The target was a DUF982 domain-containing protein from Mesorhizobium.

Target sequence: MKTDVSFDRPVSVALGPSKNVLVNVASANQAAEVLFTKWPNRRGPRHLEARKMVMAALEDLSQSAAARKAFVEAAEEADILVDAGDQ

Starting minibinder sequence: DVSDEEILEIIQYEFKRLFRLFLRLLRRERENEEEEEGEEGKESARRKIIRKMRKLLELEERIMKRLRRRQ

Structure prediction before any mutation:
């Protein structure tokens, strides 16, 4: 049974206390792990929306583009976005 | 009495616990397909965890809105 949905293009974020750990996020499961267990203390409305969209994508096994967009917006809000891979 | 701020910390902690459990279930399913029991129960373990996580996010949202109105 399918349990993940892939992003069209990965999203790169900088994690860790000095933003020196680059993580390439390429699926809804990977996005959930980063959002829920590795996110910095800058958590605003975009962080909450990203968590909601990613969990909806994992439940429906669909809508990966909407989840990816929400994740990118949360990463921008937290100032950890390195590369959105918009091309 | 538990403050809204303390409730948010509990929600975040419980969310992390559920997500780690979810990852362990995904790892076991990939390695052992016979591990799932009962037709109604097998995909429901994953979906049940996801449903609990989504309910925690809804509660978190309500608490955050309440805190913004007080501040």
């Amino acid at each position: 049974m399918k349990t993940d949905v892939s992003f069209d293009r990965p999203v790169s974020v900088a994690l860790g206390p000095s933003k020196n750990v680059l993580v390439n996020v390429a699926s809804a499961n990977q996005a959930a792990e980063v959002l829920f267990t590795k996110w910095p203390n800058r958590r605003g409305p975009r962080h909450l929306e990203a968590r909601k969209m990613v969990m909806a994508a994992l439940e429906d096994l669909s809508q990966s583009a909407a989840a990816r967009k929400a994740f990118v917006e949360a990463a921008e809000e937290a100032d950890i976005l390195v590369d959105a891979g918009d091309q | 009495d538990v403050s809204d701020e303390e409730i948010l910390e509990i929600i975040q902690y419980e969310f992390k616990r559920l997500f780690r459990l979810f990852l362990r279930l995904l790892r076991r399913e990939r390695e052992n397909e016979e591990e799932e029991e009962g037709e109604e129960g097998k995909e429901s373990a994953r979906r049940k965890i996801i449903r609990k996580m989504r309910k925690l996010l809804e509660l978190e949202e309500r608490i955050m809105k309440r805190l913004r109105r007080r501040q």

All structures and binding effects were computed rather than measured, and may be mistaken.

The first variant, K16R, changed a lysine in the binder's first helix that only grazed target Phe36 and Thr37. Introduced into this binder, K16R was predicted to be neutral for binding. Arg16 made no lasting contact, suggesting that a long positive side chain contributed little here. The starting sequence remained the working design.

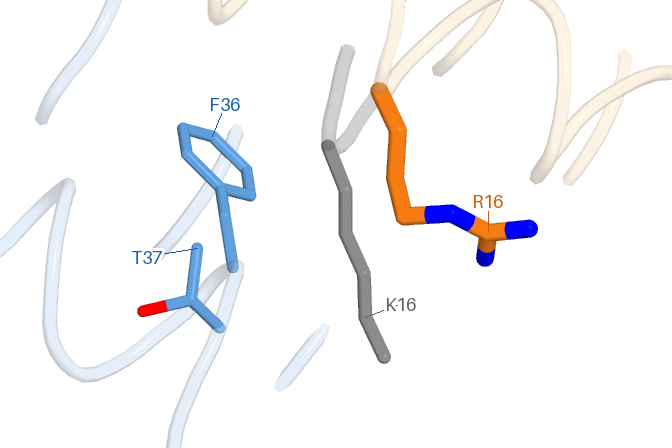
K16R beside target Phe36 and Thr37, with the old side chain gray, the new one orange and target residues blue. Throughout, dashed lines are the polar contacts of just the one model drawn; the discussion ignores those that don't recur across predictions.

R47L replaced an arginine in the binder's second helix that brushed target Glu59. The computed effect on binding was neutral. Leu47 rested against Glu59, and binder Arg46 gained a hydrogen bond to the backbone of target Leu58. These additions were probably too peripheral to matter, and the mutation was not kept.

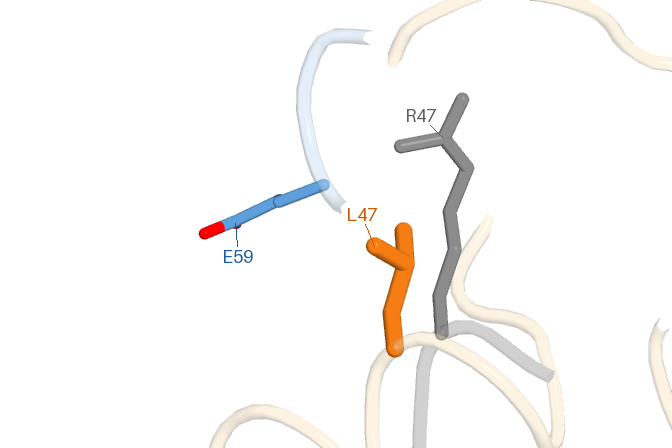
R47L beside target Glu59.

Q12L+M53Y+E61P altered both binder helices. Gln12 had lightly touched target Arg43, Met53 had packed against target Met55, and Glu61 had contacted target Leu48 while forming a salt bridge with target Lys52. Binding was expected to decrease relative to the working design. The variant could not be placed reliably on the target. Proline removed a charge and may have disrupted the second helix, but the mutations' effects could not be separated.

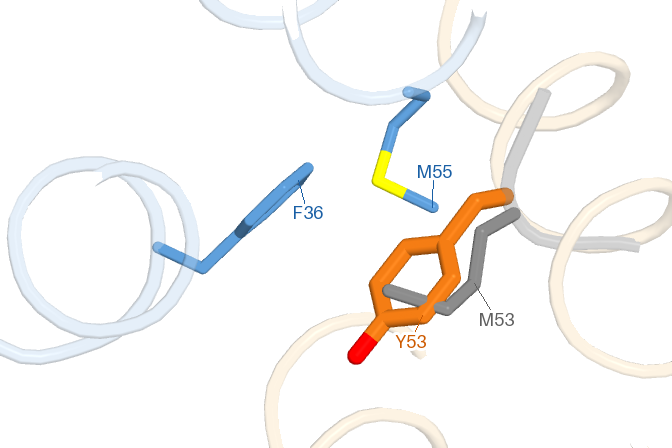
M53Y with target Phe36 and Met55.

E61L changed only the binder glutamate that met target Leu48 and Lys52. With E61L, the binder was expected to bind less tightly. Again no dependable bound arrangement emerged. Leucine suits a helix, so this result pointed to the lost salt bridge, and Glu61 was retained.

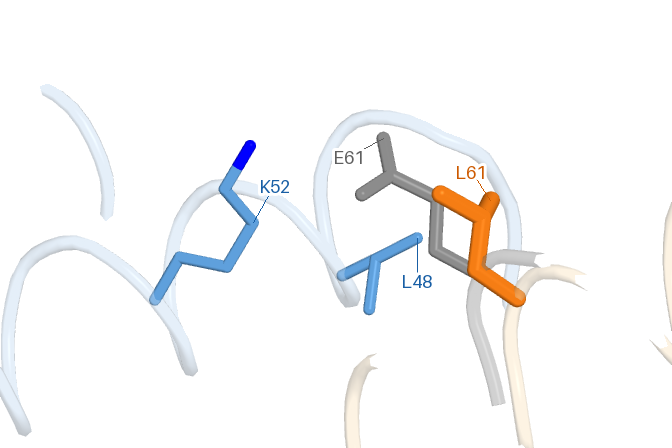
E61L with target Leu48 and Lys52.

R46F replaced a second-helix arginine lying against target Thr3. In this binder, the mutation was modelled as a neutral change for binding. Phe46 touched the same loop residue, and binder Glu60 picked up a contact with target Leu48. Either side chain apparently served beside Thr3, and the working design was unchanged.

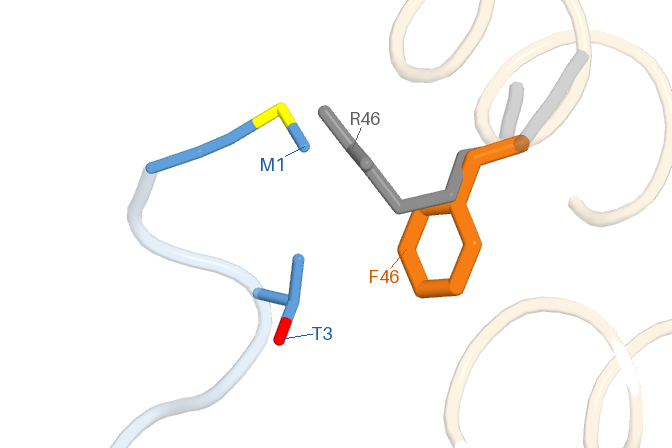
R46F near target Met1 and Thr3.

I50T put a smaller, polar residue in the second helix, where isoleucine had packed against target Met55, Leu58 and Glu59. Its predicted effect was neutral. Thr50 kept only Glu59, now with a hydrogen bond, while binder Phe15 and Glu60 gained packing against target Arg51 and Leu48, respectively. These gains may have offset the lost hydrophobic contact. Ile50 stayed.

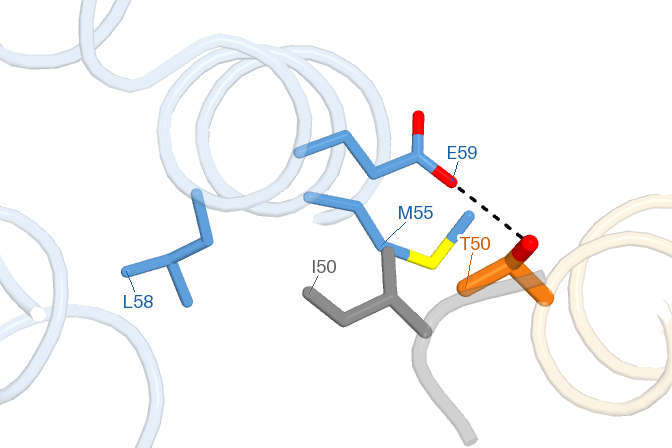
I50T with target Met55, Leu58 and Glu59.

F15Q replaced a first-helix phenylalanine that rested on target Phe36. Binding was expected to increase greatly relative to the working design. Gln15 still packed against Phe36 and also hydrogen-bonded to target Arg51. Binder Leu57 gained contact with target Met55, and binder Glu60 with target Leu48. The amide probably suited this spot because it offered the arginine a polar partner without giving up the aromatic neighbor. F15Q entered the working design.

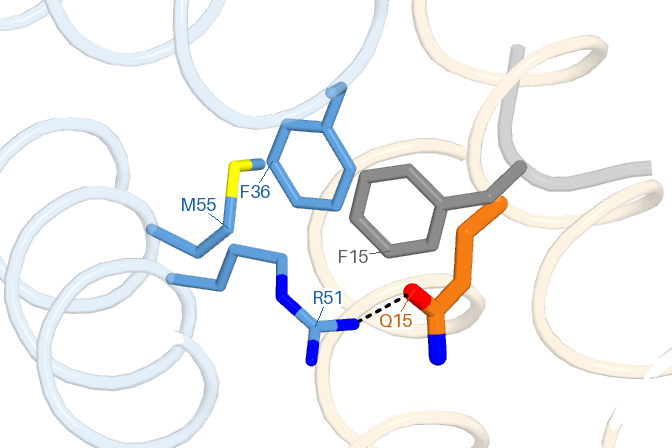
F15Q with target Phe36, Arg51 and Met55.

Q15K+K16R+I50V changed that glutamine, which met target Phe36 and Arg51, along with binder Lys16, now against target Thr37, and binder Ile50, against target Met55, Leu58 and Glu59. With these mutations, the binder was expected to bind far less tightly. Val50 kept the isoleucine's partners and Arg16 had no stable contact, while Lys15 brought a positive charge close to target Arg51. Repulsion in place of a hydrogen bond was the likeliest cause, although it was not tested alone.

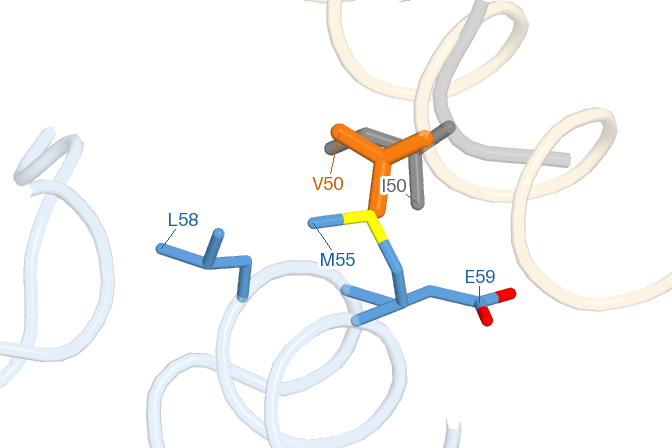
I50V with target Met55, Leu58 and Glu59.

R54K exchanged a second-helix arginine that lay across target Met55 and Ala56 and formed a salt bridge with target Glu59. Introduced into the working design, it was predicted to leave binding about the same. Lys54 kept the bridge but packed only against Glu59, and binder Gln12 gained a hydrogen bond to target Arg43. The arginine's broader packing appeared replaceable, but the mutation was not adopted.

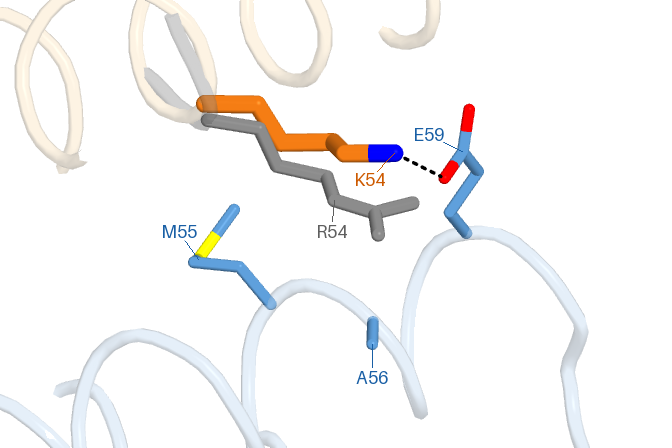
R54K with target Met55, Ala56 and Glu59.

M53Q changed a second-helix methionine that now touched both Phe36 and Met55 of the target. The computed effect on binding was unfavorable. Gln53 kept both neighbors, and binder Arg47 added a hydrogen bond to the backbone of target Glu59, so the contacts alone did not explain the loss. Burying an amide between hydrophobic side chains may have cost it favorable interactions with water.

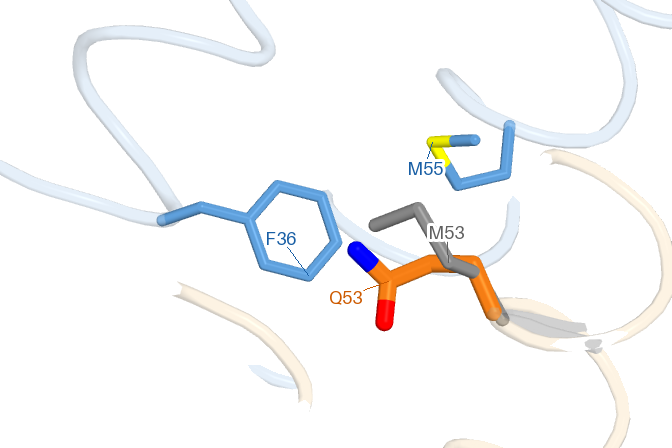
M53Q with target Phe36 and Met55.

Q15E put an acid in place of the binder amide that touched target Phe36 and hydrogen-bonded to target Arg51. Binding was expected to stay level with the working design. Glu15 preserved the packing and formed a salt bridge with the arginine. A hydrogen-bond acceptor seemed sufficient here, charged or not, and Gln15 was kept.

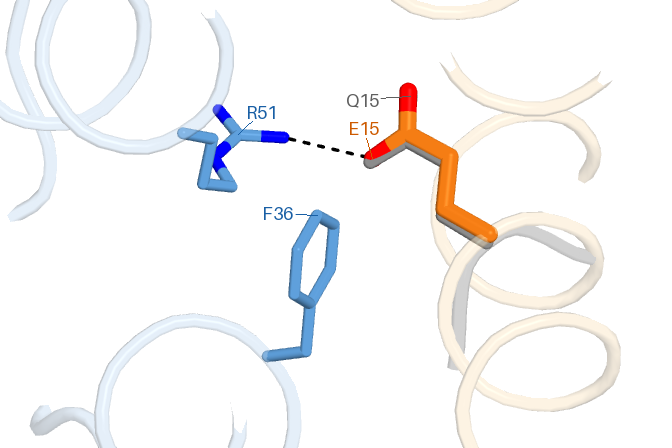
Q15E with target Phe36 and Arg51.

In K16L+L23A+R54Y, the binder gave up Lys16, which touched target Thr37, Leu23, which grazed target Asn29 and Glu33 from the first helix, and Arg54, which engaged target Met55, Ala56 and Glu59. This variant was expected to bind less tightly. Leu16 still met Thr37, but Ala23 had no lasting partner. Tyr54 kept the packing and traded the salt bridge for a hydrogen bond to the Ala56 backbone. No single mutation could be blamed.

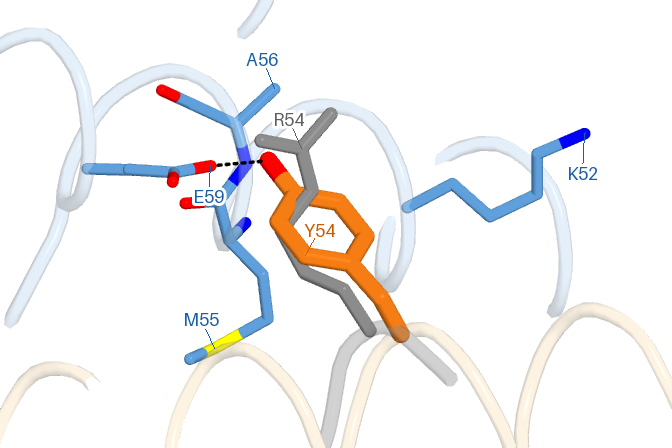
R54Y with target Lys52, Met55, Ala56 and Glu59.

Q15W+L57D+E61F changed binder Gln15, the partner of target Phe36 and Arg51, and two second-helix residues. Leu57 had lain against target Arg51, Lys52 and Met55, while Glu61 had touched target Leu48 and paired with Lys52, close to the like charge of target Glu49. Together the mutations were a large predicted setback for binding. The binder shifted on the target. Trp15 packed against Phe36, Arg51 and Met55 without the hydrogen bond, Asp57 met Leu48 and paired with Arg51, and Phe61 found no stable contact. The new salt bridge apparently could not make up for the lost interactions.

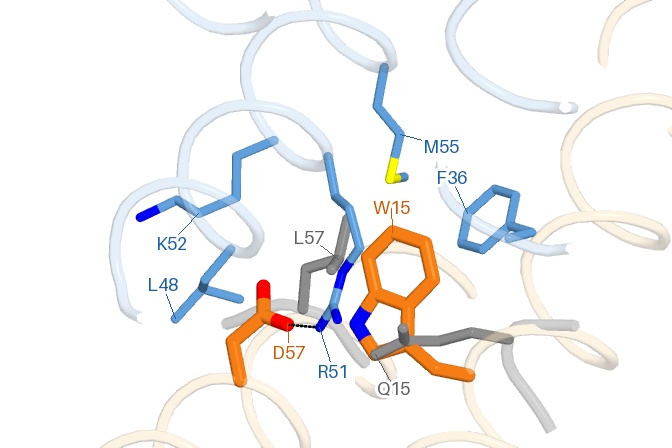
L57D and Q15W with target Phe36, Leu48, Arg51, Lys52 and Met55.

E60M replaced a second-helix glutamate that touched target Leu48 and formed a salt bridge with target Arg51. The modelled effect on binding was strongly unfavorable. Met60 retained only the Leu48 contact, and binder Leu57 exchanged its contact with target Met55 for one with Leu48. Since packing at position 60 survived, the charge pair was probably what mattered.

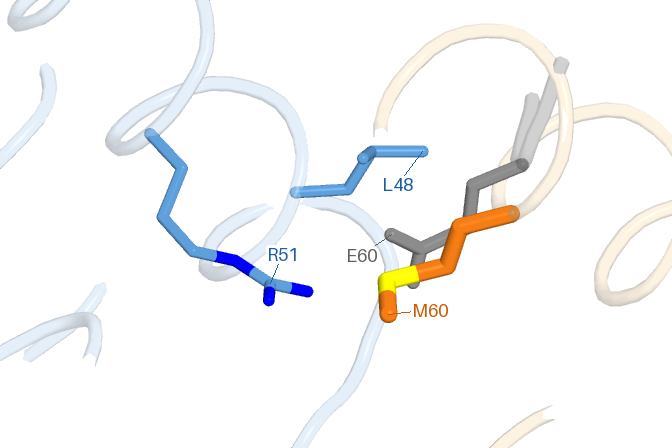
E60M with target Leu48 and Arg51.

E43M changed a second-helix glutamate with no consistent target contact. Binding was expected to remain level with the working design. Met43 reached target Met1, but this terminal loop residue may have been too mobile to offer much. The mutation was not carried forward.

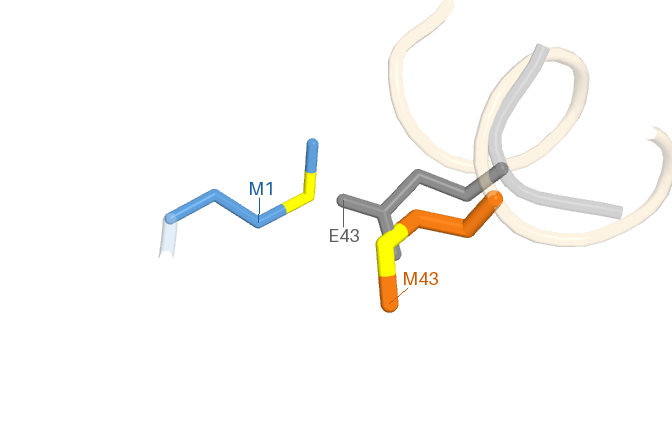
E43M beside target Met1.

K16F+F19Y+I50N replaced binder Lys16, against target Thr37, binder Phe19, against target Ala32, Glu33 and Phe36, and binder Ile50, against target Met55, Leu58 and Glu59. With this combination, the binder was expected to bind much less tightly. On the first helix, Phe16 kept Thr37, while Tyr19 kept its packing, added Thr37 and hydrogen-bonded to the backbone of target Asn29 and Glu33. Asn50, however, held only Glu59, and binder Arg54 lost target Met55 and Ala56. Reduced packing around Met55 was a plausible cause, though the new aromatic side chains could have contributed.

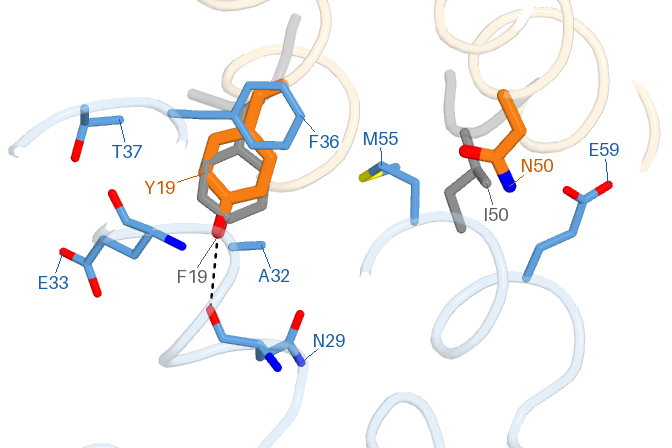
F19Y and I50N with target Asn29, Ala32, Glu33, Phe36, Thr37, Met55 and Glu59.

I50D changed only the binder isoleucine covering target Met55, Leu58 and Glu59. Introduced into this binder, it was a predicted setback for binding. Asp50 merely skimmed Met55, binder Arg54 and Leu57 both lost that residue, and Arg54 also lost target Ala56. New contacts with target Arg43 and Pro45 did not compensate. Unlike threonine, aspartate formed no hydrogen bond to Glu59, and its charge probably suited neither that acid nor the hydrophobic patch.

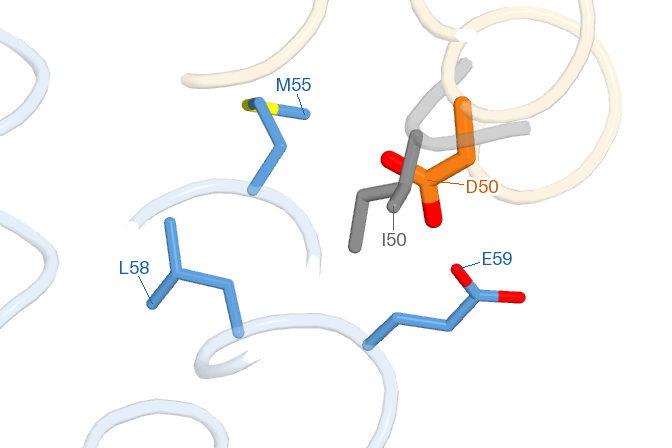
I50D with target Met55, Leu58 and Glu59.

F22T+R47K+R54F changed binder Phe22, which brushed target Asn29 from the first helix, binder Arg47, which had no steady partner, and binder Arg54, which engaged target Met55, Ala56 and Glu59. The computed effect was neutral. Thr22 reached Met55, Lys47 grazed Glu59, and Phe54 lay across target Lys52, Met55 and Ala56. Added packing may have balanced the missing salt bridge. The working design still carried only F15Q.

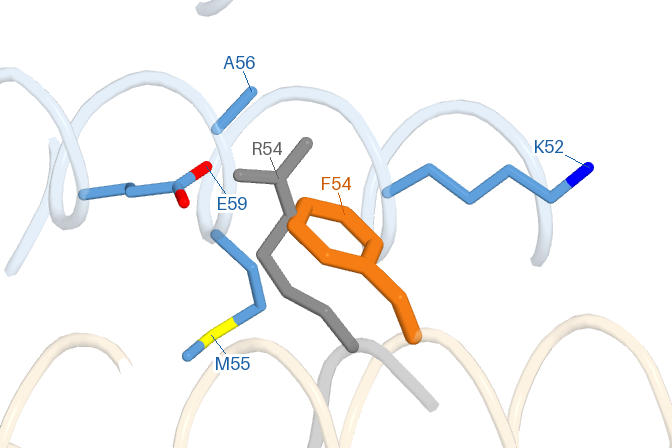
R54F with target Lys52, Met55, Ala56 and Glu59.

K16A+M53I+R54Q replaced binder Lys16, against target Thr37, binder Met53, against target Phe36 and Met55, and binder Arg54, which covered target Met55 and Ala56 and paired with target Glu59. Binding was expected to increase relative to the working design. Ala16 made only glancing contact, Ile53 kept both hydrophobic neighbors, and Gln54 hydrogen-bonded to Glu59. Binder Gln12 gained a hydrogen bond to target Arg43, and binder Phe19 reached Met55 as binder Leu57 lost it. Isoleucine may have fitted the patch more snugly, but the gain could be assigned only to the combination. All three mutations were kept.

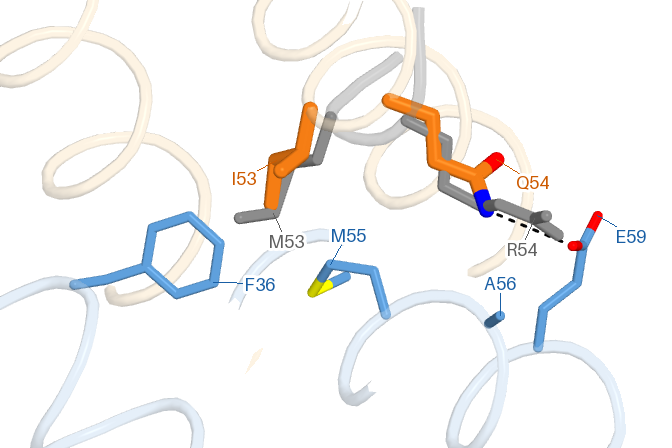
R54Q and M53I with target Phe36, Met55, Ala56 and Glu59.

The best design overall was F15Q+K16A+M53I+R54Q. Its interface was modelled with confidence, and its predicted binding was far better than that of the starting design.

Final sequence: DVSDEEILEIIQYEQARLFRLFLRLLRRERENEEEEEGEEGKESARRKIIRKIQKLLELEERIMKRLRRRQ

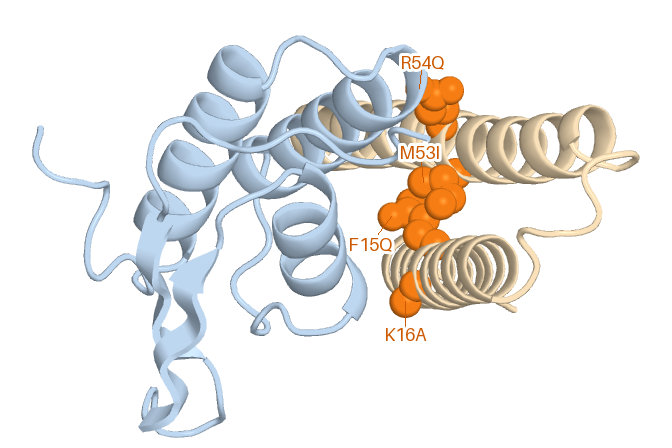
The final complex, with the target pale blue, the binder pale orange and side chains that differ from the start as orange spheres.

Taken together, the predictions favored a hydrophobic center over target Phe36 and Met55, with polar partners for target Arg51 and Lys52. Binder Phe19, Ile50 and Ile53 formed that center, with Leu57 alongside, although positions 19 and 57 were never changed alone. Position 53 did best with methionine or isoleucine, and position 50 accepted threonine in the starting design. Target Arg51 was best served by glutamine or glutamate at binder position 15 together with glutamate at 60, and target Lys52 by glutamate at 61. Binder position 54 tolerated several kinds of side chain, while the changes at 43, 46 and 47 made little difference.

The predictions disfavored replacing binder Glu60 or Glu61 with hydrophobic residues, placing aspartate at 50, or placing glutamine at 53. On the evidence of a combined variant only, they also argued against a positive charge at binder position 15, next to target Arg51.